The target is an ApeA N-terminal domain-containing protein from Sulfitobacter sp. EhC04.

Target sequence: MTQELFMHFDPATSQNTRRLIPGYDQLEPRRLVRMFEFSLVWQLFEGRVFQSEDVAVRIQEYWYRGLHAEIAEQTAADFHFFKHRYQDADDATHRFDILLGDRGENLRLCIQSGLADDANDHQKTRACAAVCYRLRNNLFHGRKADYGFEEQDGNFERATHFMNTCLHVLV

Starting minibinder sequence: MEDLTEEEQERYVDYLFELFAAYVDDSEESRREVRSTITEEEAEAALRFAQRSGLSDRGSRYLRRIIRAIYH

Here is the predicted structure of the unmutated complex.
Amino acid sequence: MTQELFMHFDPATSQNTRRLIPGYDQLEPRRLVRMFEFSLVWQLFEGRVFQSEDVAVRIQEYWYRGLHAEIAEQTAADFHFFKHRYQDADDATHRFDILLGDRGENLRLCIQSGLADDANDHQKTRACAAVCYRLRNNLFHGRKADYGFEEQDGNFERATHFMNTCLHVLV
Amino acid sequence: MEDLTEEEQERYVDYLFELFAAYVDDSEESRREVRSTITEEEAEAALRFAQRSGLSDRGSRYLRRIIRAIYH
């Protein structure tokens, strides 16, 4: 009884992760494995790239220290996927508003500038990092509509690849 | 499918998240709790299930580190 209560009340590190994923019981196992991998890689990415700093502040203020061209080259497909989804596609404006939600407005200009046609490598990689951060926040507090209108496996696959590339290059 | 039932697949997904949660918590209490409910053999089976379900080589390396940390 007491052990089970501790597990229920540990919101970040226990079976509570399962409850925080909207619609968990309705998702295919392959999709859940992709979400699992994204969650795993985000934890490593946050710990090694951002450490204990505020992620949004770090992305906006000190993201751009070295190696942007190498990261951008290796993550071009990830960037193209996000640019299409959040800027160029017909429904991109709606998807972008969902990505930001109520709590991500402070990242709007960062992402928009990095997905623009004339963005440099620093801007592009910063925008990708901000997208990963919003995807992580939405995963645990996300809207059901995002899961129902678009292939979320693509989002998590690309974000996982981007973060793994950063870990390889920066760490 | 050789051929896990839907119930077995759900159980393996639950194991993945329980292993991950214990790793993130990084406490002996959490590791002990997982060891008491998931055998190492079951954790390895969950890893194989995840690999067949699309877990990448890098994801597999990370999950093996998690399993090693919990059971060794």

All structures and binding effects here are computed predictions, and experiments might show otherwise.

Q: Should I prioritize Y23E/R58Y/I66V over the parent, meaning the best design so far? On the binder, Tyr23 has no steady target contact, Arg58 packs against target Asn164, and Ile66 grazes target Leu40.

A: No, predicted binding falls, and the starting design remains the parent. The variant has no reliable placement on the target, so its contacts cannot be read. The added charge, the new ring or the smaller hydrophobic side chain could each be responsible.

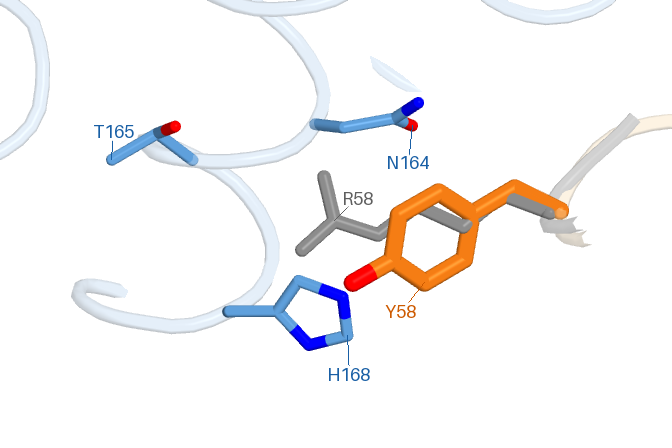
R58Y beside target Asn164, Thr165 and His168, with the old side chain gray, the new one orange and target residues blue. Throughout, dashed lines are the polar contacts of just the one model drawn; the discussion ignores those that don't recur across predictions.

Q: Is the Q9R/F17K/A21M variant predicted to bind more tightly than the parent? All three positions lie in binder helix 1. Gln9 touches target Pro29, Phe17 lies against target Thr17, Ile21, Tyr24 and Phe36, and Ala21 meets target Ser14.

A: No, it is predicted to bind less tightly and is dropped. No convincing complex emerges. Putting a charged lysine among largely nonpolar neighbors is a plausible cause, though the other edits may contribute.

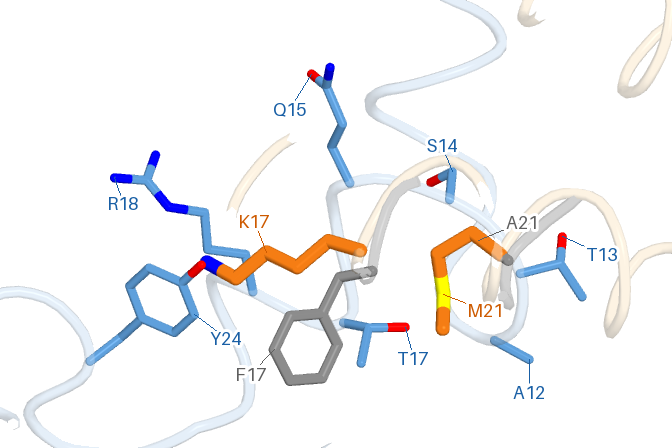
F17K/A21M laid onto the parent's pose, near target Ser14, Thr17, Arg18 and Tyr24.

Q: Is L16T/E29R/L55M expected to let the binder engage the target more strongly? Binder Leu16 rests on target Phe36, Glu29 makes no consistent contact, and loop residue Leu55 leans on target Glu37.

A: No, modelled engagement is weaker, so the parent stays. The binding pose is uncertain. Threonine is more polar than leucine and less suited to a helix, so it may cover Phe36 poorly, but that effect is not isolated.

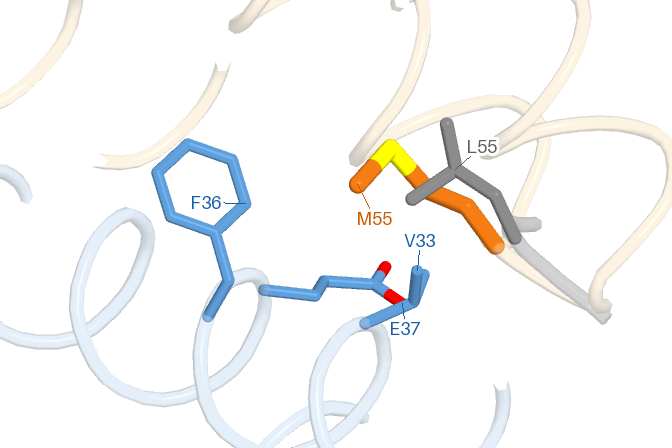
L55M with target Val33, Phe36 and Glu37.

Q: If the parent acquired E18Q, which way would predicted binding move? Glu18, in binder helix 1, only brushes target Gln15.

A: Probably nowhere; predicted binding stays about flat, and the edit is not kept. Gln18 packs against target Pro11. Removing the charge while keeping the shape makes little difference, which suggests that this charge contributes little.

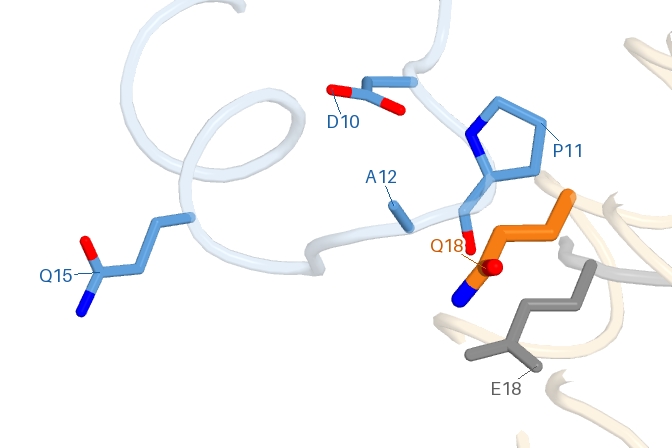
E18Q near target Asp10, Pro11, Ala12 and Gln15.

Q: Does R32S/R58L make the modelled association less stable? Binder Arg32, in helix 2, has no lasting target contact, while Arg58, in helix 4, lies against target Asn164.

A: No, computed stability is about the same, and the parent is retained. Ser32 also stays clear of the target, Leu58 still packs on Asn164, and binder Phe49 picks up target Val33. Leucine can apparently stand in for the hydrocarbon part of arginine here.

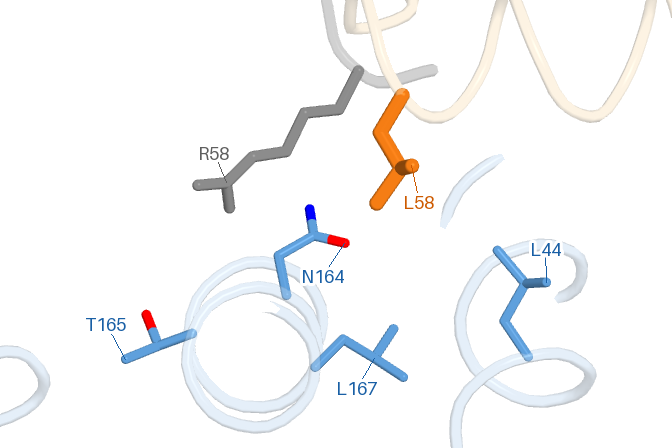
R58L with target Leu44, Asn164, Thr165 and Leu167.

Q: Should Q9R/L55A be avoided? Binder Gln9 sits against target Pro29, and binder Leu55 against target Glu37.

A: Yes, predicted binding drops, and the pair is discarded. The variant's position on the target is unresolved. Alanine would remove most of the loop residue's packing surface, while arginine adds length and charge beside Pro29. Both Q9R variants have fared worse, but each carried other edits.

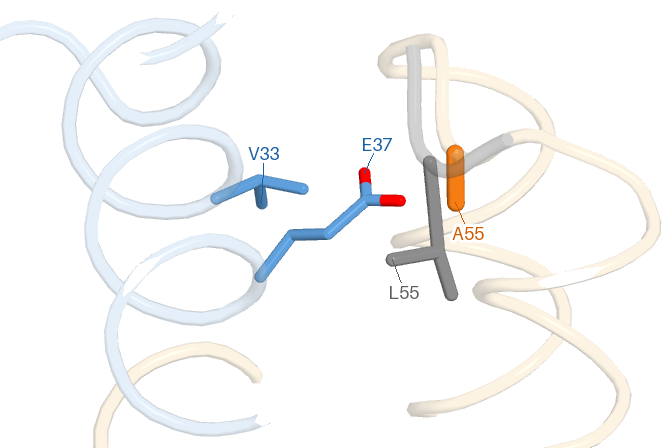
L55A laid onto the parent's pose, beside target Val33 and Glu37.

Q: Should I prioritize Y62Q when choosing binders to make? Tyr62, in binder helix 4, packs against target Leu40, Val41 and Leu44.

A: Yes, predicted binding rises, and this variant becomes the parent. Gln62 keeps only the Leu44 contact, but elsewhere binder Asp14 gains target Ser14, Ala21 gains target Phe9, and Phe49 gains target Val33. Although a ring would seem to suit this hydrophobic patch, a slimmer, flexible side chain may let the whole binder settle better.

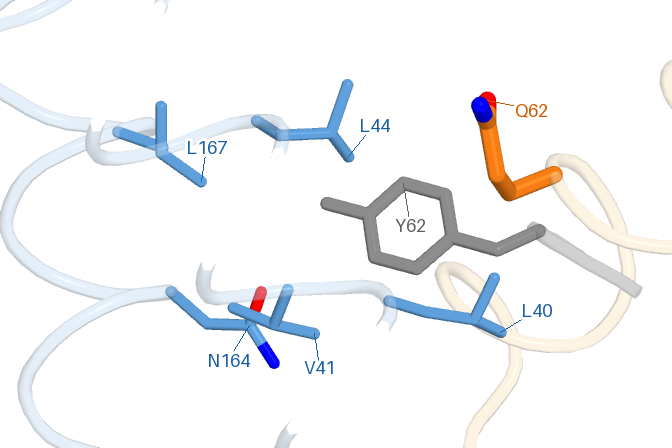
Y62Q with target Leu40, Val41, Leu44, Asn164 and Leu167.

Q: Is the F17D/F20W variant expected to bind more tightly than the parent? Binder Phe17 contacts target Phe6, Thr17, Ile21, Tyr24 and Phe36. A helical turn away, Phe20 contacts target Phe6, Phe36, Ser39, Leu40 and Gln43.

A: No, it is predicted to bind far less tightly and is set aside. It has no dependable pose. Burying aspartate would cost it favorable contacts with water, and tryptophan may crowd the neighboring site. Either could disrupt this hydrophobic center.

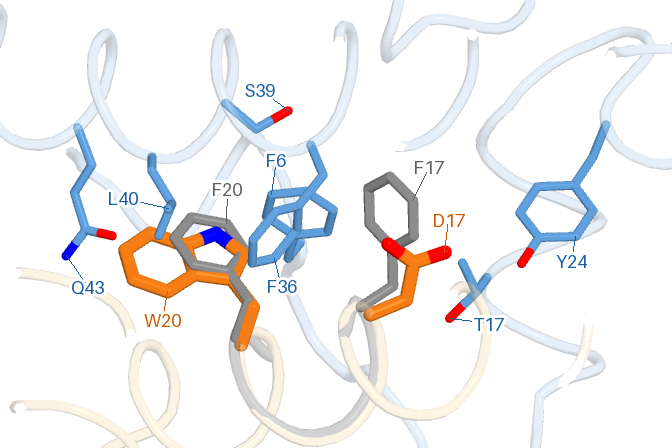
F17D/F20W laid onto the parent's pose, among target Phe6, Thr17, Tyr24, Phe36, Ser39, Leu40 and Gln43.

Q: Is V13Y predicted to let the binder engage the target more strongly? Val13, in binder helix 1, nestles among target Tyr24, Pro29 and Leu32.

A: No, computed engagement is much weaker, and the parent keeps valine. No trustworthy complex is obtained. This single edit suggests that the space fits a compact nonpolar side chain and has no room for a phenol ring.

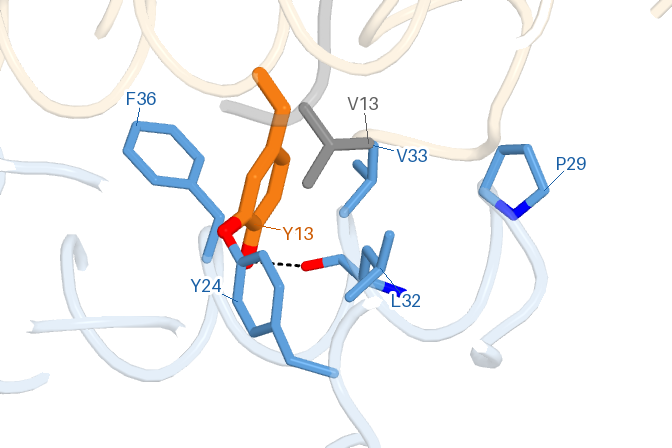
V13Y with target Tyr24, Pro29, Leu32, Val33 and Phe36.

Q: Suppose the parent acquires S56N: which way does computed binding move? Ser56, in the binder loop before helix 4, hydrogen-bonds to target Glu37 through both its backbone and its side chain.

A: Sharply downward, according to the prediction, so serine stays. The variant cannot be placed with confidence. Asparagine can also donate hydrogen bonds, but its longer reach probably spoils the geometry that lets hydroxyl and backbone hold the same glutamate.

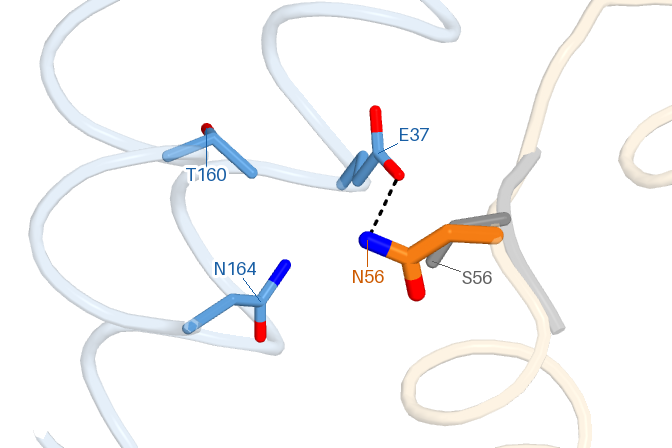
S56N near target Glu37, Thr160 and Asn164.

Q: Does F20V/A21W make the predicted association less stable? Binder Phe20 lies against target Phe6, Phe36, Ser39, Leu40 and Gln43, and binder Ala21 against target Phe9.

A: Yes, the modelled association is far less stable, and neither edit is kept. No clear binding arrangement appears. Valine may be too short to reach its partners, tryptophan may be too large for alanine's place, or both.

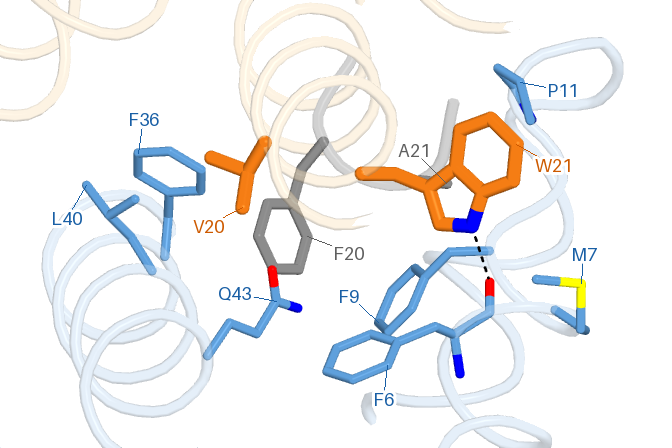
F20V/A21W with target Phe6, Phe9, Pro11, Phe36, Leu40 and Gln43.

Q: Should V34I be avoided? Val34, in binder helix 2, touches target Pro11.

A: Yes, binding is expected to drop, so the parent is unchanged. Ile34 has no steady target contact, and binder Asp14 loses target Ser14. The extra carbon may shift the local packing, though the contacts do not show how.

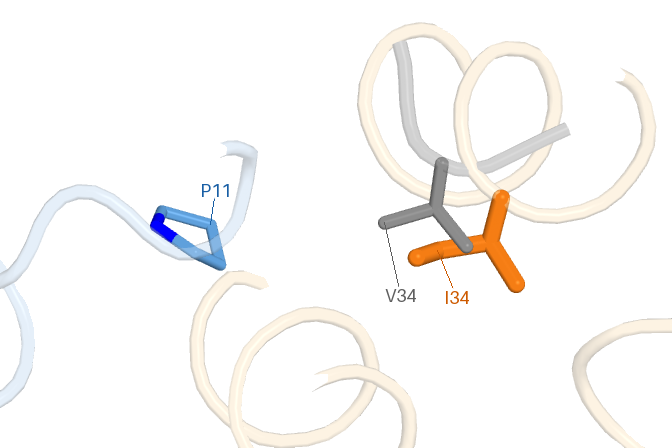
V34I and target Pro11.

Q: Should I prioritize F20L/S53E? Binder Phe20 meets target Phe6, Phe36, Ser39, Leu40 and Gln43, while Ser53, in helix 3, touches target Val33.

A: Yes, predicted binding rises greatly, and this is the new parent. Leu20 keeps Phe36, Ser39 and Leu40, and Glu53 packs on both Pro29 and Val33. Binder Phe49 moves from Val33 to Pro29, Ala50 gains Val33, and Val13 loses Pro29. Leucine may offer a fit that the larger tryptophan and shorter valine did not, while glutamate reaches farther than serine. Neither edit was tried alone, so the credit belongs to the pair.

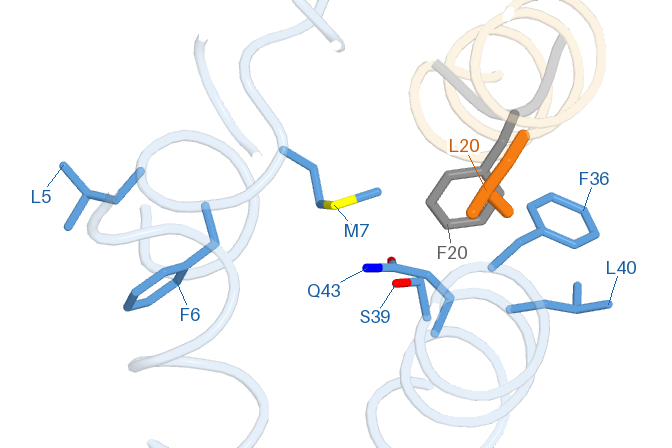
F20L with target Phe6, Phe36, Ser39, Leu40 and Gln43.

Q: Is the E10Y/Y23F/E29R variant predicted to bind more tightly than the parent? Binder Glu10 only skims target Arg18 and Tyr24, Tyr23 grazes target Leu44, and Glu29 has no regular target partner.

A: Yes, it is predicted to bind more tightly, and all three edits carry forward. Tyr10 packs against target Tyr24, Asp25, Pro29 and Leu32 and hydrogen-bonds to the backbone of Asp25 and Leu27. Phe23 and Arg29 make no steady contact. Binder Phe49 and Glu53 lose Pro29, and Ala50 loses Val33. Tyrosine's pairing of a broad ring with a hydroxyl is the likeliest explanation, though it was not tested separately.

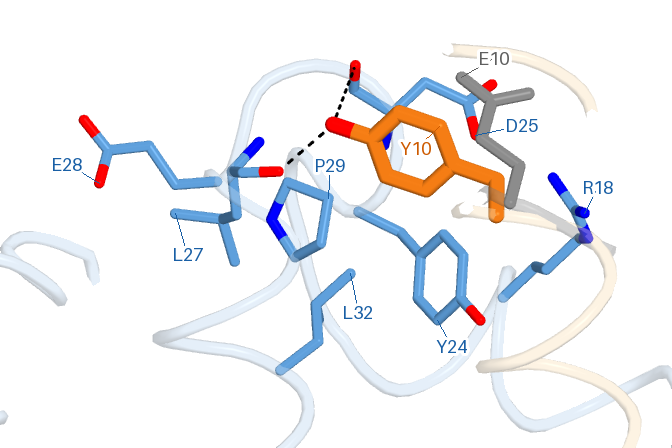
E10Y with target Tyr24, Asp25, Leu27, Pro29 and Leu32.

Q: Is F17L expected to let the binder engage the target more strongly? Binder Phe17 now packs against target Phe9, Thr17 and Phe36.

A: No, predicted engagement is weaker, and phenylalanine stays. Leu17 only brushes target Phe9, Tyr24 and Phe36. Hydrophobicity alone seems insufficient: the site appears to need the ring's size and shape, consistent with the poorer variants carrying lysine or aspartate here.

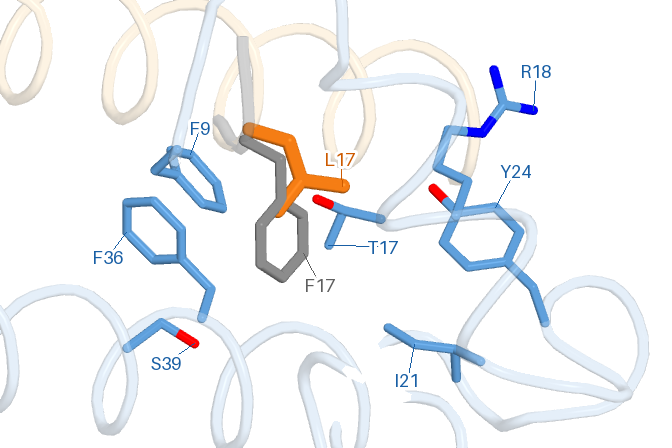
F17L with target Phe9, Thr17, Ile21, Tyr24 and Phe36.

The best design overall comes from trial 14 and carries E10Y/F20L/Y23F/E29R/S53E/Y62Q. Its interface is modelled with confidence, and it is predicted to bind far better than the starting design.

Final sequence: MEDLTEEEQYRYVDYLFELLAAFVDDSERSRREVRSTITEEEAEAALRFAQREGLSDRGSRQLRRIIRAIYH

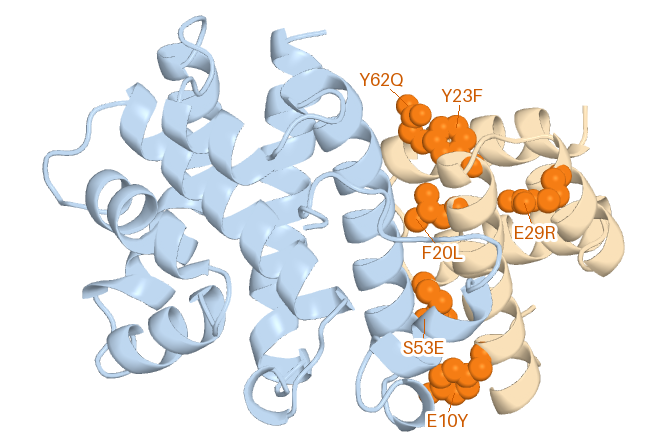
The final complex, with the target pale blue, the binder pale orange and side chains that differ from the start as orange spheres.

For this target, the predictions favor a binder whose first helix presents well-fitted hydrophobic side chains around target Phe36 and Tyr24. That means compact valine at binder position 13, an aromatic ring at 17, leucines at 16 and 20, and alanine at 21. Tyrosine at 10 extends this surface and reaches the target backbone, while Asp14 forms a salt bridge with target Arg18 and a hydrogen bond with Tyr24.

Elsewhere, the favored design holds target Glu37 with binder Ser56 and covers Phe36 with Leu55 and Leu63. It sets Glu53 against target Arg30 and Val33, and has glutamine in place of tyrosine at 62, beside target Leu40 and Leu44. Binder positions 18, 32 and 58 appear to tolerate some change.

The clearest edits to avoid in these predictions are V13Y, S56N, F17L and V34I. Charge at 17, tryptophan at 20 or 21, valine at 20, arginine at 9 and alanine at 55 are also suspect, although each was tried only alongside other edits.